# Side chains at the interface of a SecB minibinder

The target is the protein-export chaperone SecB from Limosilactobacillus.

Target sequence: MVSLNFLGYRVLNFKYERKLDKNIKQGEKIQLEPRIGIHVSYNETTKIATVKMSLDKLEKLPFDLKVMIEGKFEFMYSTDKIPENYMDLLRSNAAAILFPYLRSTVSQLTLLSGEYSPLVLPTIDVRTLMNSKN

Starting binder sequence: DEEEYEITPEDLDADDDDDDDDAFVKSFLRQFYNFFKYLFSYLGFTMKAFFRVKKKKNGEELEIPFRLEVEKN

Predicted structure:
Amino acid sequence: MVSLNFLGYRVLNFKYERKLDKNIKQGEKIQLEPRIGIHVSYNETTKIATVKMSLDKLEKLPFDLKVMIEGKFEFMYSTDKIPENYMDLLRSNAAAILFPYLRSTVSQLTLLSGEYSPLVLPTIDVRTLMNSKN
Amino acid sequence: DEEEYEITPEDLDADDDDDDDDAFVKSFLRQFYNFFKYLFSYLGFTMKAFFRVKKKKNGEELEIPFRLEVEKN
């Protein structure tokens, strides 16, 4: 029997840097080679897994964008030795939990640039709430 | 070393193998596809092609490169 408890996440790094005078014309096609990275480490003494999830290699856009988040998880097992497939269990389950946060962080970062429209459905942006009294 | 193939909506529902790293990537292909489709739509693009490139795994690290074509709306 194994258990995995999500303890929270934080943003370790996020970068948005506008390229001066770079624009993409309507109808222009771009080839991109983005990368999603997943790094897992586990401390058997504390039973804490640290999982980093990242997005990078988006450099053909009119901006540079890189994000890395880190999640902490408690991973417990009932056997005397750690399960043989524990790394795969950690990677898959932690990615499922962290991926929505990576998506949200990327979306919020691009929204904060001031160059992209809000989501199609009306929502209240945290930045807008902090700066506006409508 | 690297393998590339085009992903279609039908490919996104492939069955998983519980003990395989390829099973992990396959189980997440729909989420990766939707992530990039949504992100680029939000940025004002339409995703025209989405290719999975063979992942790189070095113990504790898993790197999943993709290849995309997007068109500015």
């Amino acid at each position: 029997m194994v258990s995995l408890n999500f303890l929270g996440y934080r943003v370790l790094n996020f970068k948005y840097e506008r390229k001066l005078d770079k624009n993409i014309k309507q109808g222009e096609k771009i080839q991109l080679e983005p990368r999603i990275g997943i790094h897992v480490s586990y401390n058997e003494t504390t039973k804490i897994a640290t999982v980093k999830m990242s997005l990078d290699k988006l450099e053909k856009l009119p901006f540079d964008l890189k994000v890395m988040i880190e999640g902490k998880f408690e991973f417990m097992y009932s056997t005397d030795k750690i399960p043989e497939n524990y790394m795969d269990l950690l990677r898959s389950n932690a990615a499922a939990i962290l991926f929505p946060y990576l998506r949200s962080t990327v979306s919020q970062l691009t929204l904060l640039s001031g160059e992209y429209s809000p989501l199609v459905l009306p929502t209240i942006d945290v930045r807008t709430l902090m700066n506006s009294k409508n | 070393d690297e393998e590339e193939y085009e992903i279609t909506p039908e490919d996104l529902d492939a069955d998983d193998d519980d003990d395989d790293d390829d099973a992990f990537v396959k189980s997440f292909l729909r989420q990766f596809y939707n992530f990039f489709k949504y992100l680029f739509s939000y940025l004002g693009f339409t995703m025209k092609a989405f290719f999975r490139v063979k992942k790189k795994k070095n113990g504790e690290e898993l790197e999943i490169p993709f290849r995309l074509e997007v068109e500015k709306n």

All structures and binding effects described here are computed predictions rather than measurements.

## The binder's pairing strand and interface helix

Introduced into the starting binder, our parent sequence, F45R and E60K are a large predicted setback for binding. In the parent, F45 rests on target I24, I30 and L61, while loop residue E60 lies along target H39 to S41. The variant cannot be placed reliably, but a charge in that nonpolar patch is a plausible cause. Neither substitution is kept.

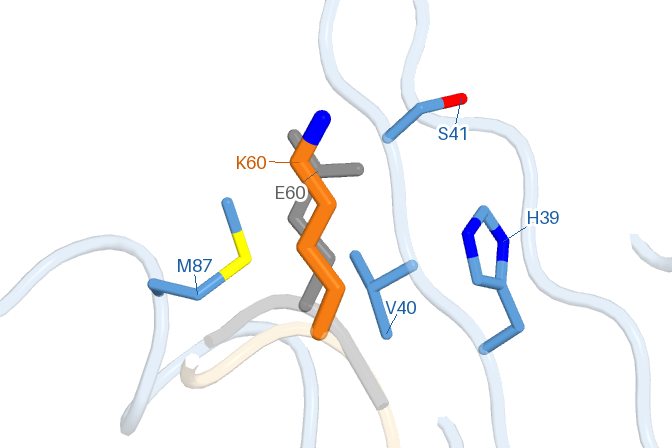
E60K beside target H39, V40, S41 and M87, with the old side chain gray, the new one orange and target residues blue. These views use one predicted model apiece and draw its polar contacts as dashes; the text goes by what most predictions agree on, which may be fewer bonds.

It would seem that F28V, I64V, P65I and V70R leave predicted affinity much lower. Strand positions 64 and 70 keep their backbone hydrogen bonds, and I65 gains contact with target E33 and R35. In the helix, however, V28 loses target A95 and A96, and binder F24 loses target I38 and A95. Looser helix packing may outweigh the strand's gains.

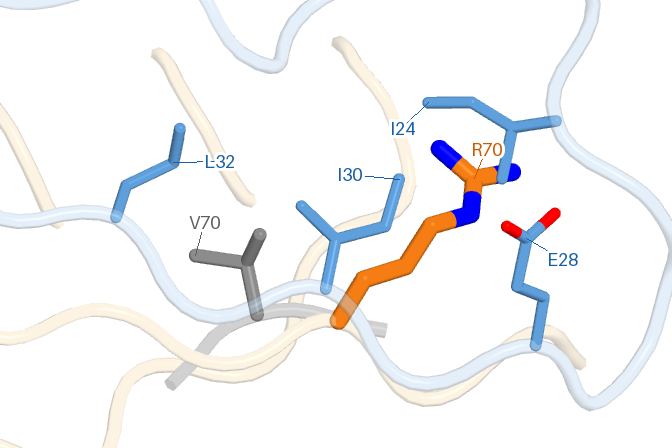
V70R near target I24, E28, I30 and L32.

The computed effect of F28K with E63R on binding is strongly detrimental. No dependable complex emerges, but the parent suggests two problems. Lysine brings a charge to where F28 covers target A95 and A96, and arginine turns the salt bridge between binder E63 and target R35 into a likely repulsion.

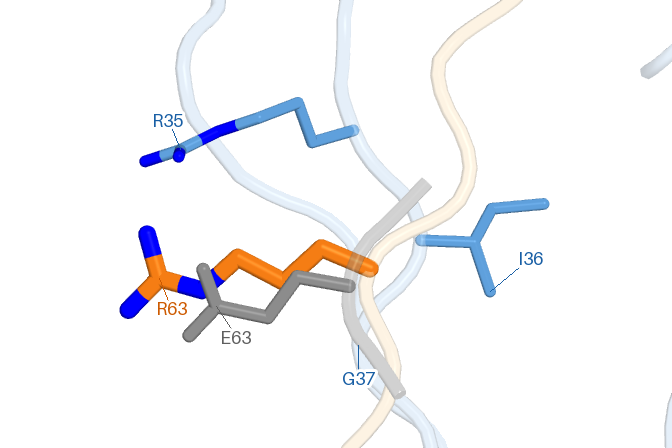
E63R alongside target R35, I36 and G37.

The next design combines F40Y, L62M, I64S and E71I, and the predicted verdict is a severely impaired binder. Its position on SecB is uncertain. In the parent, F40 touches target L32 and L61, L62 and I64 pair with the backbone of target I38 and I36, and E71 lies against target G27 and K29. Tyrosine may bury an unpaired hydroxyl, and serine favors a strand less than isoleucine does.

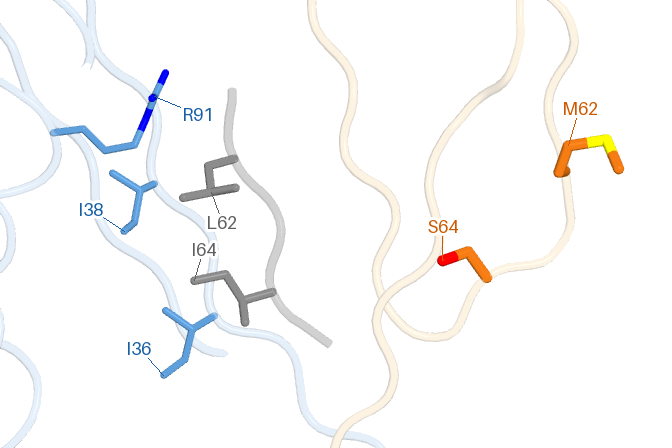
L62M and I64S, laid onto the parent's pose, with target I36, I38 and R91.

Relative to the parent sequence, L39T and E63F do not appreciably alter the modelled association. T39 only grazes target V106, which leucine covers. F63 gives up the salt bridge to target R35 but lies against R35 and G37, while binder F35 picks up target V106. The salt bridge thus appears replaceable in this setting. With no clear gain, the parent stays.

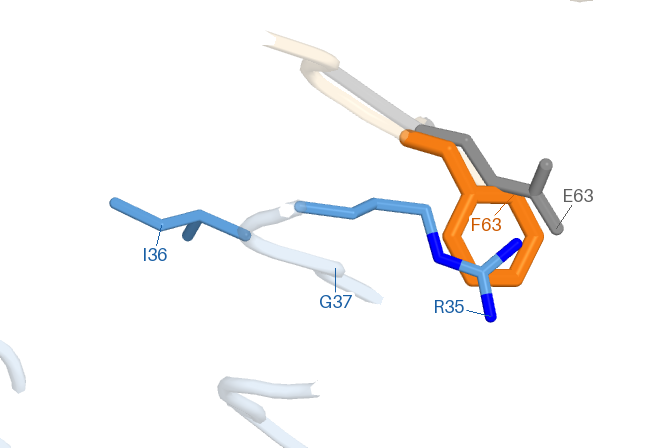
E63F alongside target R35, I36 and G37.

As for L39E with F40Y, the binder is expected to end up binding far worse. No trustworthy pose is found. The original pair faces target V106, L32 and L61, all nonpolar. A small, neutral threonine at position 39 may be tolerable where a buried carboxylate is not, although F40Y could share the blame.

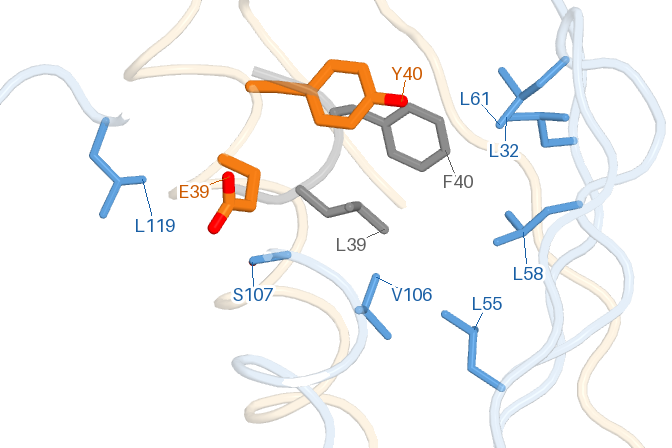
L39E and F40Y, laid onto the parent's pose, among target L32, L55, L61 and V106.

## The helix end and the strand's flanks

Introduced together, Y42F and L68F are a predicted setback for binding. F42 retains tyrosine's contacts with target T110, L111, P118 and L119, and F68 keeps both its backbone bond to target L32 and its contact with P34. Binder F40 loses target L61, but so much is preserved that the contacts do not clearly explain the decline.

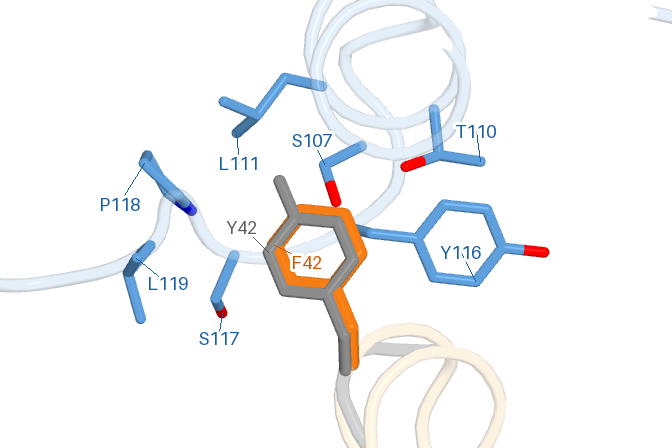
Y42F among target T110, L111, S117, P118 and L119.

It would seem that F24Q and Y42F leave computed affinity lower. F24 nestles among target I38, R91, S92 and A95, whereas Q24 holds only S92, suggesting that the ring fills a space glutamine cannot. F42 trades target T110 and L119 for Y116 and S117. Y42F appears here with a different partner, so its own effect remains unresolved.

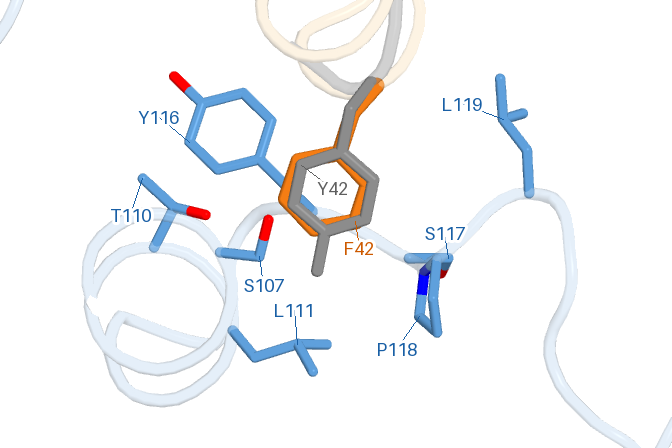
Y42F with target L111, Y116, S117 and P118.

The predicted effect of F36Q, R67K, E71D and K72L is highly detrimental, and the binder has no well-defined placement. K67 and D71 preserve their charges. The more drastic changes put a polar amide where F36 covers target P34, I36 and L55, and a leucine where K72 lies along target I24 to Q26. Either could be costly.

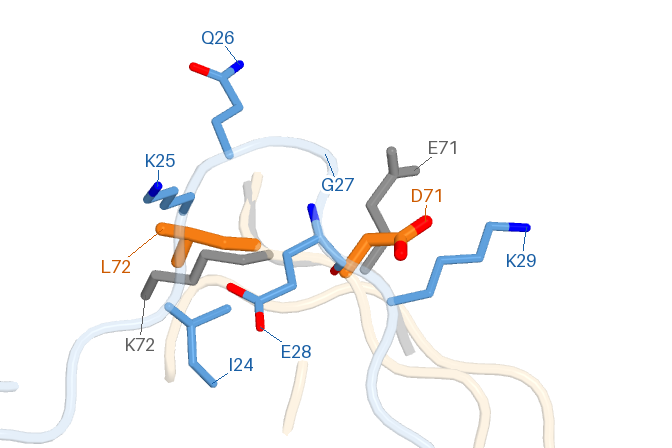
K72L and E71D beside target I24 through K29.

For the design carrying Y42K, E60S, E61S and V70L, the computed verdict is an impaired binder. K42 exchanges tyrosine's broad packing for contact with target Y116 and a backbone bond to S117, and L70 adds packing against target I30 and L32. The serines, however, give up target H39, and the backbone bond from position 60 to target V40 disappears. That end of the strand may be loosening.

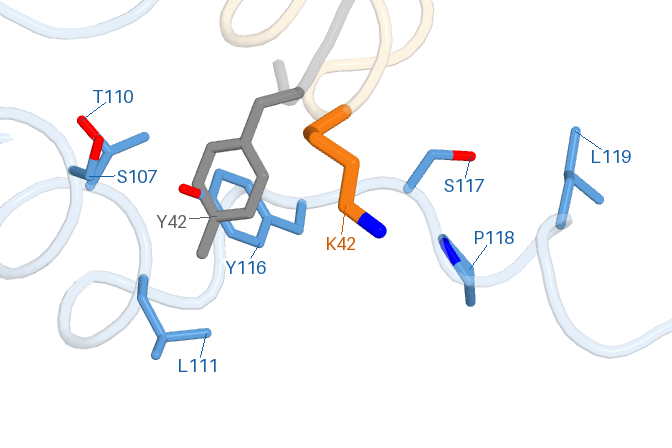
Y42K near target T110, L111, Y116 and S117.

Relative to the parent sequence, F40Q and K72D greatly weaken the predicted association, leaving no reliable structure to inspect. Glutamine is probably a poor match for target L32 and L61, which F40 covers. Aspartate also shortens position 72 and reverses its charge near target E28.

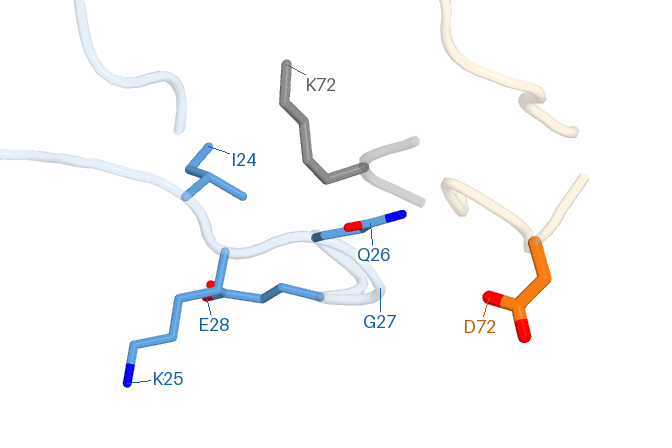
K72D, laid onto the parent's pose, beside target I24 through E28.

As for K57W, F66R, E71T and N73S, the binder is modelled as binding much worse, with no settled pose. Tryptophan cannot reproduce the salt bridge from binder K57 to target D88, and arginine brings a charge to where F66 meets target P34 and I36. These seem likelier causes than the changes at the tail, where N73 only brushes target Q26. The starting binder is still the parent sequence.

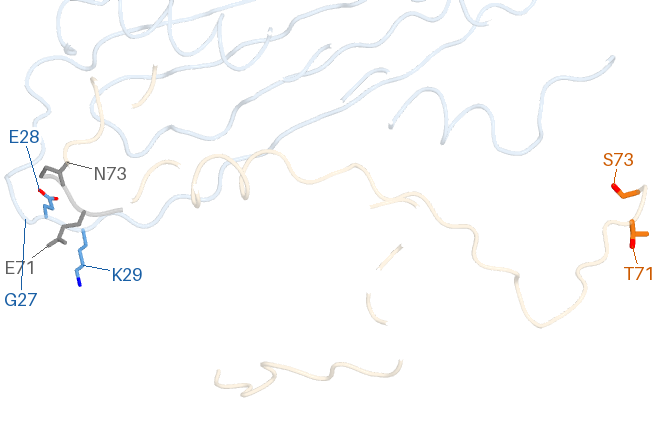
E71T and N73S, laid onto the parent's pose, near target G27, E28 and K29.

Introduced into this binder, Y42Q and P65E are a predicted improvement for binding. Q42 gives up tyrosine's packing and merely skims target T110 and Y116. P65 has little contact with SecB, but E65 forms a salt bridge with the target's K57. Replacing proline also restores a backbone NH and may let the strand adopt a more regular shape. The contributions cannot be separated, and both substitutions enter the parent sequence.

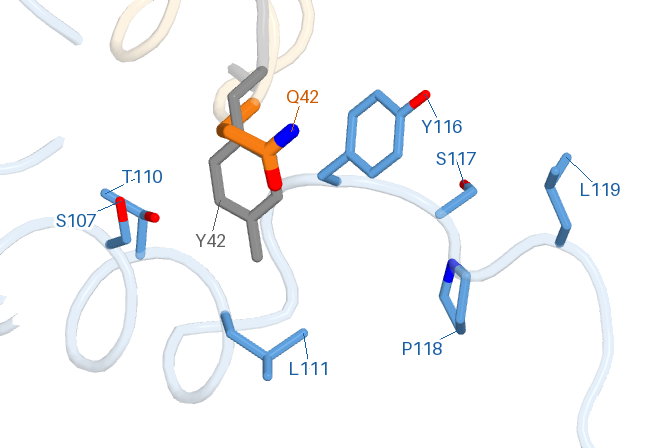
Y42Q among target T110, L111, Y116, P118 and L119.

## The nonpolar surface under helix and strand

It would seem that F32Y and F45M leave predicted affinity far below that of the new parent. Y32 still touches target I36 and F99, but carries a hydroxyl into nonpolar surroundings. M45 contacts target I24 in place of I30 and L61, and binder K57 loses its salt bridge to target D88. Burying the hydroxyl and losing the ring at position 45 could both contribute.

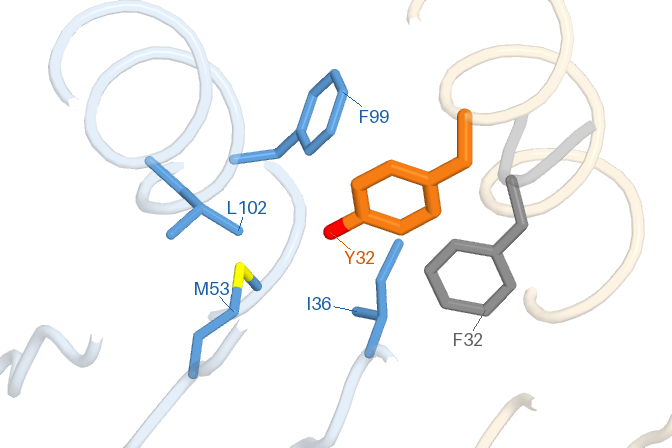
F32Y among target I36, M53, F99 and L102.

The modelled effect of F36Y, F40L, E71F and K72E is sharply detrimental. The new contacts cannot be read with confidence. Judging from the parent, Y36 adds polarity to a hydrophobic site, L40 offers less surface to target L32 and L61, and E72 places a negative charge near target E28, as D72 does.

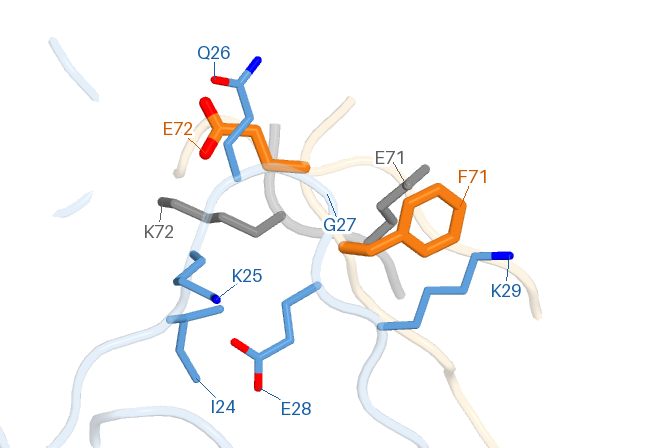
K72E and E71F, laid onto the parent's pose, beside target I24 through K29.

For the L43V, K57E, L68R and N73A design, the predicted verdict is a greatly impaired binder, lacking a credible pose. In the parent, L43 reaches target F63, T110 and E115, and L68 sits against target L32 and P34. Valine is shorter and less suited to a helix, arginine is a poor match for a nonpolar site, and E57 could repel target D88.

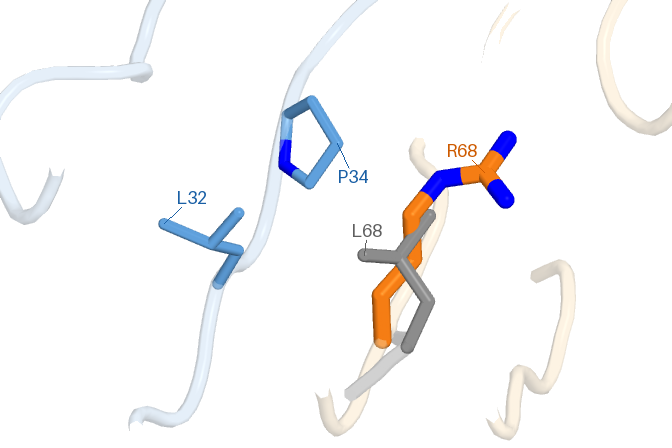
L68R against target L32 and P34.

Relative to the parent sequence, F45G, E65P, E69L and V70L markedly weaken the computed association. Glycine leaves nothing in place of the ring that meets target I30 and L61. Restoring proline removes the salt bridge to target K57, and L69 loses target K29. L70 does contact target I30, but apparently cannot compensate, and the design is set aside.

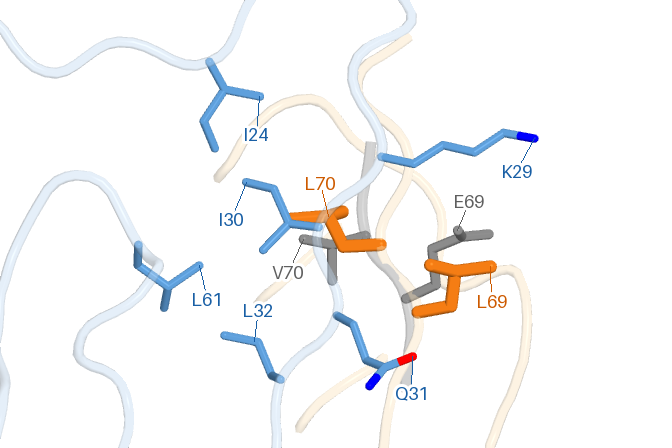
V70L and E69L with target K29, I30, Q31 and L32.

As for F28L, E61S, F66L and V70L, the binder is predicted to end up binding better. L28 leaves target A95 and lightly touches I36, I38 and M53, while position 61 remains peripheral. L66 preserves the backbone bond to target P34 and the packing against P34 and I36, and L70 reaches target I30 as well as L32.

Elsewhere, binder F32 gains target L102 and binder L39 gains target T110 and Y116, although binder F35 and F36 shed some contacts. Trimming two rings to leucines may let the helix settle differently, but no single substitution can be credited. All four join the parent sequence.

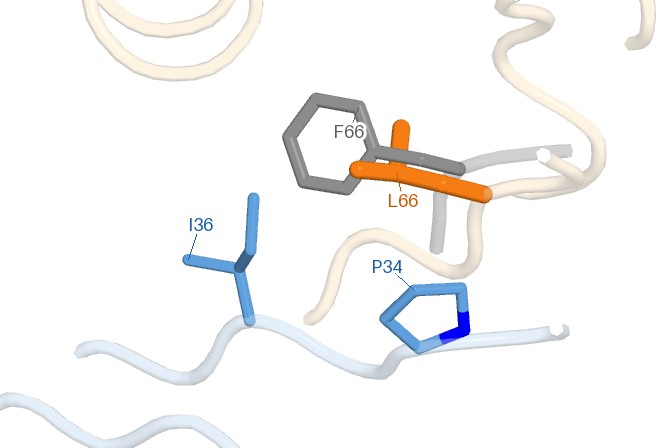
F66L against target P34 and I36.

Introduced into this parent, L43M and L66F are a predicted setback for binding. M43 keeps target F63, T110 and Y116 but loses E115, and F66 touches the same residues as leucine. Binder L39 loses target T110 and Y116, while binder F35 and F36 regain target F99 and P34, respectively. The repacking thus seems partly undone, through either substitution, and neither is kept.

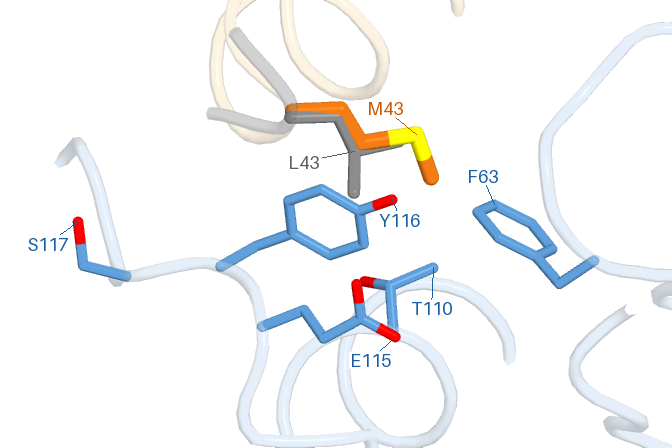
L43M among target F63, T110, E115 and Y116.

## The whole interface

The best design overall carries F28L, Y42Q, E61S, P65E, F66L and V70L. It has a confidently modelled interface and is predicted to bind better than the starting binder.

Final sequence: DEEEYEITPEDLDADDDDDDDDAFVKSLLRQFYNFFKYLFSQLGFTMKAFFRVKKKKNGESLEIELRLELEKN

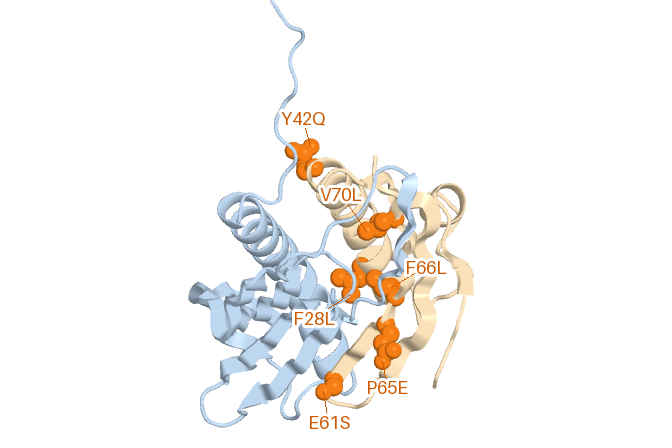
The final complex, with the target pale blue, the binder pale orange and side chains that differ from the start as orange spheres.

The predictions favor a binder that pairs a strand with SecB and covers the adjoining nonpolar surface with a helix. Binder L62, I64, L66, L68 and L70 make backbone bonds along target I38 to I30, and aliphatic side chains suit these positions. Phenylalanines at binder 24, 32, 35, 36, 40 and 45, with leucines at 39 and 43, carry the hydrophobic packing. Binder positions 28, 42 and 66 need not be aromatic, as leucine, glutamine and leucine serve there in the best design.

Around the rim, the models favor complementary charges: binder K57 with target D88, binder R67 with target E33, and binder E69 with target K29. Binder E60 and K72 hold the two ends of the strand. Glutamate in place of proline at binder 65 accompanies the better designs, though its salt bridge is not evident in the final complex.

The predictions disfavor designs that put charges, amides or tyrosine hydroxyls into the hydrophobic face, remove the ring at binder 40 or 45, or replace binder K57 or K72. Because every design changes several residues at once, these preferences are inferences from combinations.